A protein surface crowded with both acidic and basic side chains poses an awkward problem: a partner must replace the water it displaces without bringing like charges together. Such a surface, made of strands bordered by helices and loops, was the site on bacterial holo-[acyl-carrier-protein] synthase addressed here by an antibody Fv. Every structure and binding effect described below was computed, not measured.

Target sequence: MIIGIGVDVCDISRWEAAVQRHPGMVRKMLTHTEAVMPARSQAARFAAKEALYKALGGGEGLSWQDCEVVTDGEAVRFELRGSLARRAEELGVRRVHLSLTHDAGVAVAMVVCEG

Starting Fv: VH: QVQLVQSGAEVKKPGSSVKVSCKASGGIIRLYTISWVRQAPGQGLEWMGWIIPENGKTNYAQKFQGRVIITADESSNTAYMELNSLKSEDTAVYYCAKNPIILSPKPPPGLPPEFPIWGQGTMVTVSS VL: DIVLTQTPLSLPVSLGDQASISCRSSQSLLHSDGNTYLHWYLQKPGQSPKLLIYKVANRDSGVPDRFSGSGSGTDFTLKISRVEAEDLGVYFCSQSLQNQPITFGAGTKLELK

Backbone model:
Amino acid sequence: MIIGIGVDVCDISRWEAAVQRHPGMVRKMLTHTEAVMPARSQAARFAAKEALYKALGGGEGLSWQDCEVVTDGEAVRFELRGSLARRAEELGVRRVHLSLTHDAGVAVAMVVCEG
Amino acid sequence: QVQLVQSGAEVKKPGSSVKVSCKASGGIIRLYTISWVRQAPGQGLEWMGWIIPENGKTNYAQKFQGRVIITADESSNTAYMELNSLKSEDTAVYYCAKNPIILSPKPPPGLPPEFPIWGQGTMVTVSS
Amino acid sequence: DIVLTQTPLSLPVSLGDQASISCRSSQSLLHSDGNTYLHWYLQKPGQSPKLLIYKVANRDSGVPDRFSGSGSGTDFTLKISRVEAEDLGVYFCSQSLQNQPITFGAGTKLELK
Repeated sequence: MIIGIGVDVCDISRWEAAVQRHPGMVRKMLTHTEAVMPARSQAARFAAKEALYKALGGGEGLSWQDCEVVTDGEAVRFELRGSLARRAEELGVRRVHLSLTHDAGVAVAMVVCEG
Repeated sequence: QVQLVQSGAEVKKPGSSVKVSCKASGGIIRLYTISWVRQAPGQGLEWMGWIIPENGKTNYAQKFQGRVIITADESSNTAYMELNSLKSEDTAVYYCAKNPIILSPKPPPGLPPEFPIWGQGTMVTVSS
Repeated sequence: DIVLTQTPLSLPVSLGDQASISCRSSQSLLHSDGNTYLHWYLQKPGQSPKLLIYKVANRDSGVPDRFSGSGSGTDFTLKISRVEAEDLGVYFCSQSLQNQPITFGAGTKLELK
């Protein structure tokens, strides 16, 4: 059963500009491992987290630091901790599908949560 | 928030067995990998093994191979660690711990690597 | 098994000091996925270990920013910029490199002078 779907698009140049204007944003939204990545990889991880957030129905109190996007070869996955792990369990999520791509100056993420 | 709630302290004689439970209160144990780690009085931490409750796959540290049995029961939302042929050296606090949740369709080989959540510990004393 | 050697084993401090704890691994903890699988825990007396830092430098949820981790390969450091009373206890490093038994360092006791 599909619990939720989320899609997000992040313009890589707009992401870079936002980071320069608000440097604390990276520390709030990305883990240390994610924050040291190139801008296109950061933008993809931001888009992935936004897409996940949408797939979980949104929610106040969720922390960006509770989600890490982990690369394993060509595969990309979430590691869920704290409030985000709790929300996924409360919704009955058993699997999270993640697909990422970047082309034409944008990063795109699609997330499907199934129970 | 999920809590790992363990069974109470036990006093055992050498040669006997102990079975410690670890209930995933407020969570779903099928989503986790459960490790067991022990700590003898005044000593460091020693990993014993893990179980993936979804499929029952286990991995035991070589030191405990043949003496430890780790199981899980989804219906009671509980994991178990049984240690056989107890010796006085087995006197320790026994912890269960869970990894971060990875819910991908094809989980990576091996387990999520760290333990964000631990049970409260179960003291097992082995004495004559 | 991968051996983790912590130094020092005891670290007396005054509140407000910087503190630095070293962990050395008998082999590289770098995985082919590009991650390095070295973690730090704090155990206060009578309590379970608490995760502080995962994969070298990532702070777990709710961990204050005075804690930082660094290192690569076989050599790793945990730093506390300003020690507070709640930081006292025993610090363990741990490795969880794939296809290896999980192992822990012997611990470093952070205690008042």

Numbering is sequential along each chain and follows no antibody scheme. Binder residues are marked VH or VL, and unmarked residues belong to the target. At the outset, CDR-H3 lay along the target's strands, CDR-H1 met helical Glu89, and CDR-L2 reached His32, Thr33, Glu68 and Glu79. Each mutant was made from, and compared with, the best design up to that point, called the working design.

## Mutant 1: VH 28 and 105

Introduced into this binder, VH p.Ile28Thr and p.Pro105Ser were a predicted improvement for binding. In CDR-H3, VH Ser105 kept the proline's packing against His97 and added a backbone hydrogen bond to Val96. The loop's pairing shifted: VH Ser104 also bonded to Val96, while VH Leu103 switched from that backbone to Phe78. Proline lacks an amide hydrogen, so its removal plausibly helped the loop pair with the strand. However, VH 28 in CDR-H1 also changed, losing a faint touch on Glu89. Both mutations were carried forward.

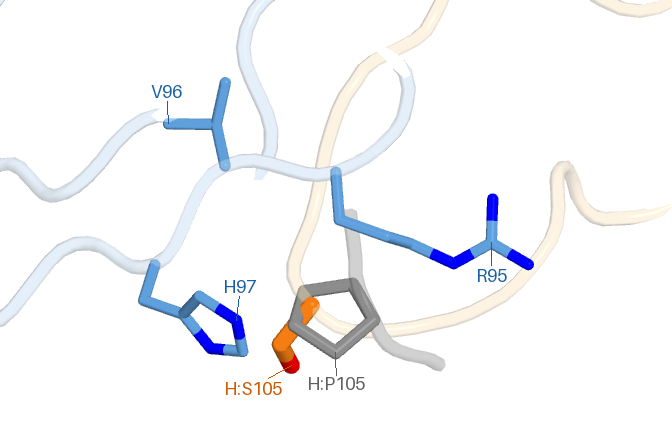
VH p.Pro105Ser beside Arg95, Val96 and His97, with the old side chain gray, the new one orange and the target's residues blue. Here and below, any dashes link polar atoms that lie close in one sampled model; the text goes by what most predictions agree on, which may be fewer bonds.

## Mutant 2: VH 54, 114 and 116

VH p.Glu54Asp, p.Glu114Asp and p.Pro116Glu were together predicted to enhance affinity. VH Asp54 in CDR-H2 preserved a salt bridge to Arg95. In CDR-H3, VH Asp114 still paired with Arg81 but no longer crowded acidic Glu79, suggesting that the shorter side chain relieved repulsion. VH Glu116 merely grazed Arg81 and Gly82, and the VH Thr28 backbone gained a hydrogen bond to Glu89. All three mutations entered the working design.

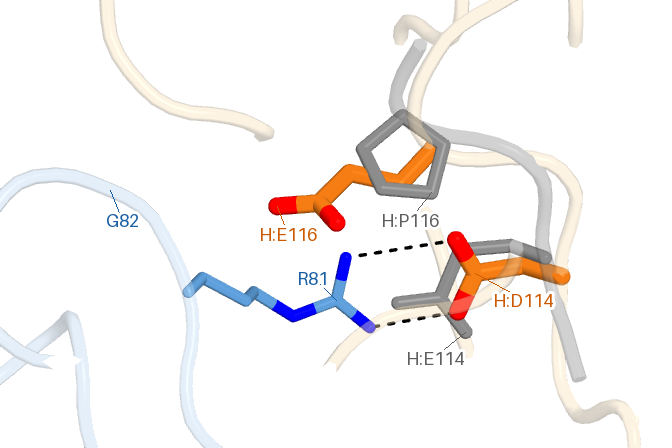
VH p.Glu114Asp and p.Pro116Glu with Arg81 and Gly82.

## Mutant 3: VH 31 and 113

The binder was changed by VH p.Leu31Lys and p.Pro113Asn, and severe impairment of binding was predicted. VH Lys31 traded the leucine's packing on Glu89 for a hydrogen bond to the Val93 backbone. VH Asn113 hydrogen-bonded to Glu79, which the proline had only brushed. The new bonds may not have repaid the lost packing, desolvation and added loop flexibility. The working design stood.

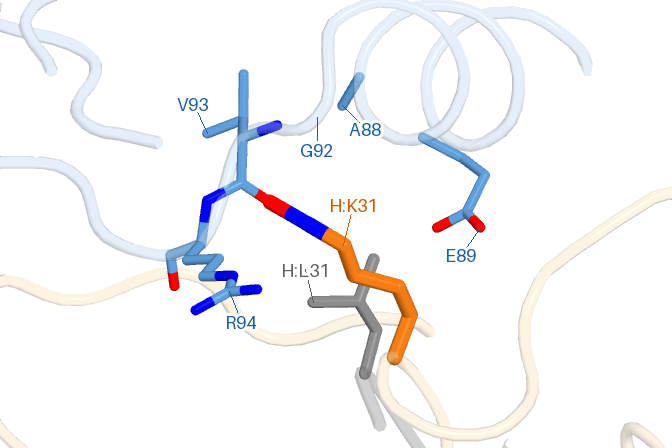
VH p.Leu31Lys near Ala88, Glu89, Gly92, Val93 and Arg94.

## Mutant 4: VH 53 and 107

The modelled outcome of VH p.Pro53Ala and p.Pro107Asp for engagement of the target was an improvement. VH Pro107 in CDR-H3 had simply rested against Arg95, whereas aspartate formed a salt bridge with it. Charge complementarity was the likeliest explanation, although VH 53, without a steady contact before or after, could have acted through the shape of CDR-H2. Both mutations were retained.

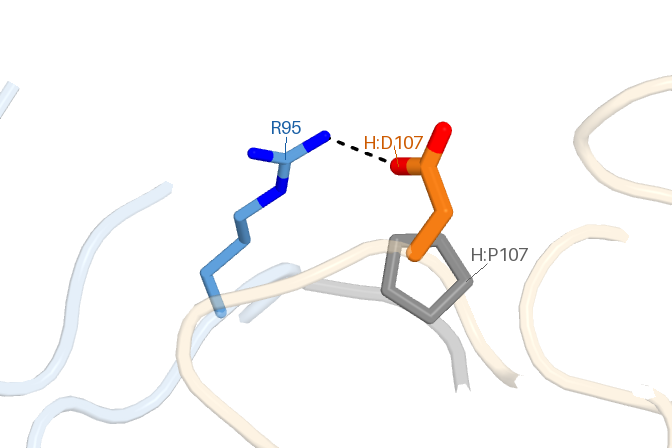
VH p.Pro107Asp with Arg95.

## Mutant 5: VH 30 and 114, VL 37

For VH p.Arg30Lys and p.Asp114Trp with VL p.Tyr37Ala, the prediction was a large loss of affinity. VH Lys30, like the arginine, lay against like-charged Arg94. VH Trp114 packed on Glu79 but gave up the Arg81 salt bridge, and VL Ala37 lost the tyrosine's hydrogen bond to Arg77. VL Asp60 now paired with Arg81, apparently without making up the deficit. The mutant was discarded.

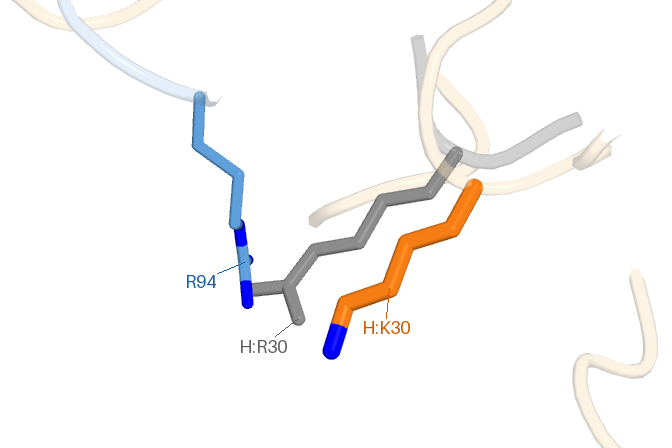
VH p.Arg30Lys with Arg94.

## Mutant 6: VH 101, VL 33

In this binder, VH p.Ile101Leu and VL p.Asp33Asn amounted to a roughly neutral change for predicted binding. VH Leu101 kept the backbone bond to Leu80 and contact with Ala85, packing on Leu80 in place of Glu89. In CDR-L1, VL Asn33 lost the Arg77 salt bridge, while hydrogen bonds from VL Ser32 to Asp72 and VL Tyr37 to Arg77 disappeared. Either these polar contacts contributed little or the leucine offset their loss. Neither mutation was adopted.

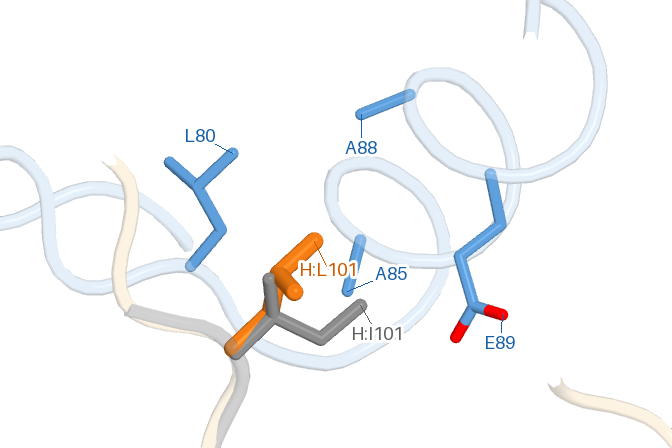
VH p.Ile101Leu among Leu80, Ala85, Ala88 and Glu89.

## Mutant 7: VH 105 and 114, VL 34

VH p.Ser105Phe and p.Asp114Glu with VL p.Gly34Asn were computed to reduce affinity sharply. VH Phe105 still met His97 but lost the backbone bond to Val96, so an amide hydrogen alone was insufficient; the bulky ring perhaps displaced the loop. VH Glu114 kept the Arg81 salt bridge, although VL Lys55 now sat close to that like charge. VL Asn34 lost the glycine's slight contact with Thr33. The working design was unchanged.

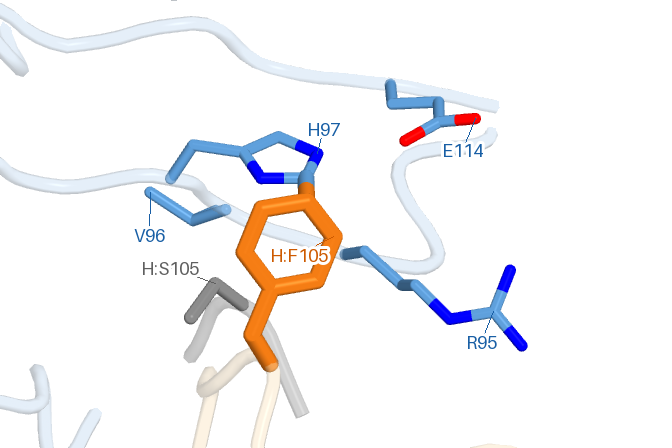
VH p.Ser105Phe near the target's Arg95, Val96, His97 and Glu114.

## Mutant 8: VH 100, 101 and 104

CDR-H3 received VH p.Pro100Tyr, p.Ile101Val and p.Ser104Phe, and the model indicated greatly impaired binding. VH Tyr100 added Glu79 to its Arg81 contact, but the smaller VH Val101 no longer reached Glu89. VH Phe104 and VH Ile102 lost contact with Arg77, as did VH Leu103 with Arg94. The backbone bonds survived, which pointed to poorer side-chain fit. None of the mutations was kept.

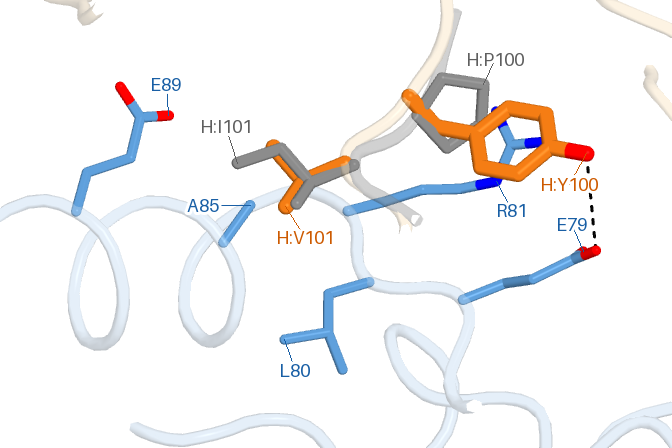
VH p.Ile101Val and p.Pro100Tyr with Glu79, Leu80, Arg81, Ala85 and Glu89.

## Mutant 9: VH 104 and 113

The predicted effect of VH p.Ser104Arg and p.Pro113Arg on target engagement was a heavy loss. VH Arg104 retained the serine's contacts with Arg77 and Val96. VH Arg113 gained a salt bridge to Glu79 but also approached Arg77. Placing these cations beside a target arginine probably cost more than the new pairing returned, and VH Leu103 again left Arg94. The mutant was set aside.

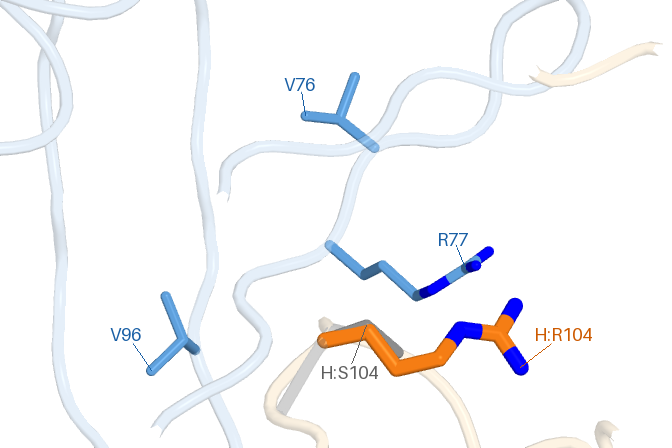
VH p.Ser104Arg with Val76, Arg77 and Val96.

## Mutant 10: VH 107, VL 55

For VH p.Asp107Tyr with VL p.Lys55Tyr, a large loss of affinity was predicted. VH Asp107 had paired with Arg95, and VL Lys55 in CDR-L2 with Glu68 and Glu79. Neutral tyrosines could not supply those salt bridges. The complex could not be modelled reliably, so the new contacts were unknown and lost charge pairing remained an inference. The working design stood.

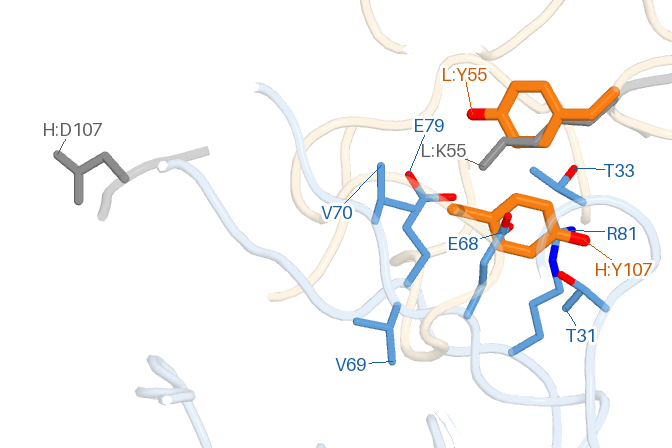
VL p.Lys55Tyr and VH p.Asp107Tyr, laid onto the working design's pose, with Thr31, Thr33, Glu68, Val70, Glu79 and Arg81.

## Mutant 11: VH 32 and 114

Once introduced, VH p.Tyr32Asn and p.Asp114Tyr were a predicted setback for binding. VH Tyr32 in CDR-H1 had both packed against and hydrogen-bonded to Glu89, which the shorter asparagine scarcely reached. VH Tyr114 offered Arg81 a neutral hydrogen bond in place of a salt bridge. Either change could have weakened the interface, and neither was carried forward.

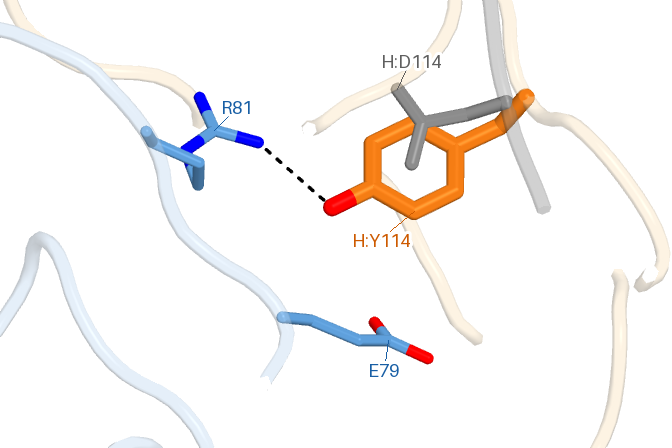
VH p.Asp114Tyr with Glu79 and Arg81.

## Mutant 12: VH 104 and 114, VL 54

VH p.Ser104Ala and p.Asp114Val with VL p.Tyr54Met were predicted to be strongly affinity-reducing. VH Ala104 preserved the serine's contacts, and VL Met54, a framework residue, packed on Arg81 as the tyrosine had. VH Val114, however, lost steady contact with the target. Its missing salt bridge was the clearest suspect, even though VL Asp60 again paired with Arg81. The mutant was dropped.

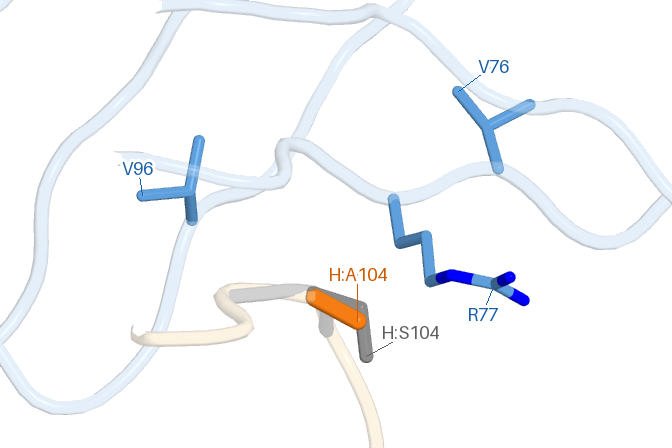
VH p.Ser104Ala with Val76, Arg77 and Val96.

## Mutant 13: VH 100 and 114, VL 54

The binder was altered by VH p.Pro100Glu and p.Asp114Thr with VL p.Tyr54Trp, and a steep decline in predicted binding followed. All three original residues had met Arg81, the aspartate through charge and the others through packing. Remodelling them together may have dismantled that arginine's surroundings, but no trustworthy pose emerged to show it. The working design was retained.

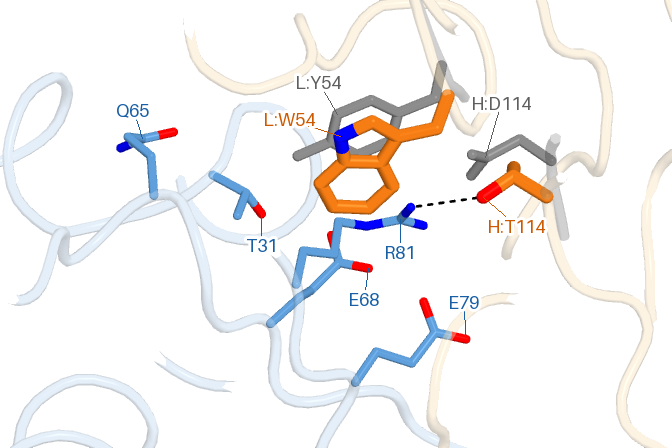
VL p.Tyr54Trp and VH p.Asp114Thr with Thr31, Gln65, Glu68, Glu79 and Arg81.

## Mutant 14: VH 103 and 105

For target engagement, the computed outcome of VH p.Leu103Tyr and p.Ser105Pro was a loss. VH Tyr103 kept the leucine's contacts, spread onto Leu80, Ala88, Val93 and Arg95, and hydrogen-bonded to the Val93 backbone. With proline restored, however, neither VH 104 nor VH 105 bonded to the Val96 backbone. Strand pairing seemed to outweigh broader packing, though the tyrosine was never tested alone. Neither mutation was kept.

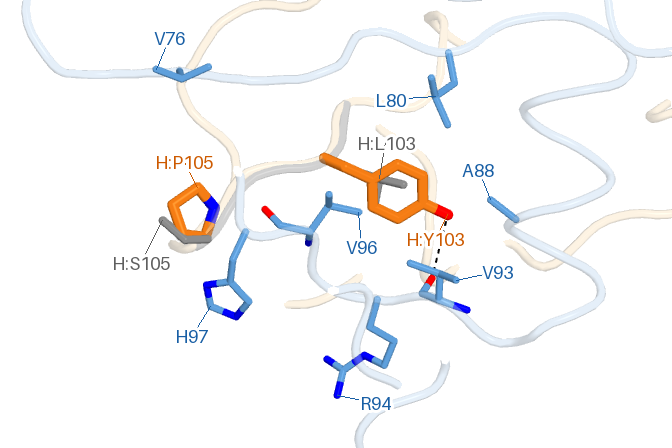
VH p.Leu103Tyr and p.Ser105Pro with Val76, Leu80, Ala88, Val93, Arg94, Val96 and His97.

## Mutant 15: VH 28, VL 54

For VH p.Thr28Asn with VL p.Tyr54Glu, the prediction was a marked loss of affinity. VH Asn28 kept the backbone hydrogen bond to Glu89. VL Glu54 still packed on Arg81 and added a salt bridge, but it lay close to Glu68 and Glu79. Repulsion and removal of the aromatic ring probably outweighed that pairing. The mutant was not adopted.

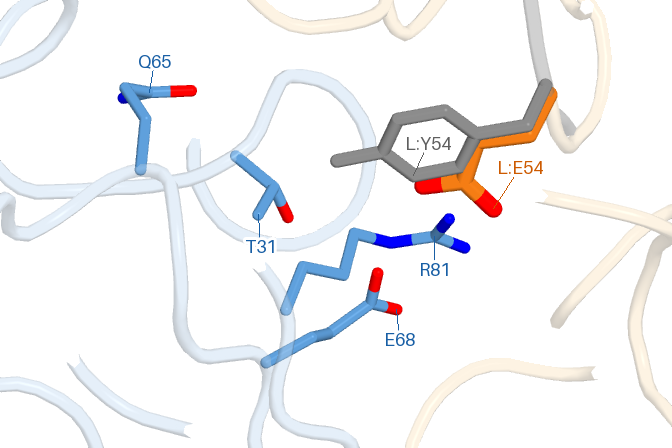
VL p.Tyr54Glu with Thr31, Gln65, Glu68 and Arg81.

## What the predictions favored

The best design overall was mutant 4, carrying VH p.Ile28Thr, p.Pro53Ala, p.Glu54Asp, p.Pro105Ser, p.Pro107Asp, p.Glu114Asp and p.Pro116Glu. It was predicted to bind far better than the starting Fv, and its interface was modelled with confidence.

Final Fv: VH: QVQLVQSGAEVKKPGSSVKVSCKASGGTIRLYTISWVRQAPGQGLEWMGWIIADNGKTNYAQKFQGRVIITADESSNTAYMELNSLKSEDTAVYYCAKNPIILSSKDPPGLPPDFEIWGQGTMVTVSS VL: DIVLTQTPLSLPVSLGDQASISCRSSQSLLHSDGNTYLHWYLQKPGQSPKLLIYKVANRDSGVPDRFSGSGSGTDFTLKISRVEAEDLGVYFCSQSLQNQPITFGAGTKLELK

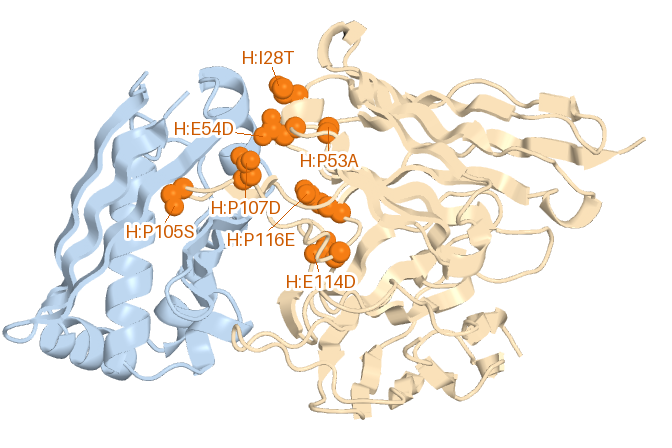
The final complex, with the target pale blue, the binder pale orange and side chains that differ from the start as orange spheres.

Because mutations always came in groups, the preferences at single positions were inferences. The predictions favored a CDR-H3 whose backbone paired with Phe78, Leu80 and Val96, with aliphatic side chains at VH 101 and 103 and serines at VH 104 and 105. Around this core they favored aspartate at VH 107 for Arg95, aspartate at VH 114 for Arg81, and lysine at VL 55 for Glu68 and Glu79. VH Pro100 and VL Tyr54 supplied uncharged packing against Arg81, while VH Leu31 and VH Tyr32 covered Glu89.

The predictions disfavored proline or bulk at VH 105, neutral replacements for the charged partners at VH 107, VH 114 and VL 55, added cations near Arg77, and an acid at VL 54. On this mixed surface, a new salt bridge appeared worthwhile only when it avoided a neighboring like charge.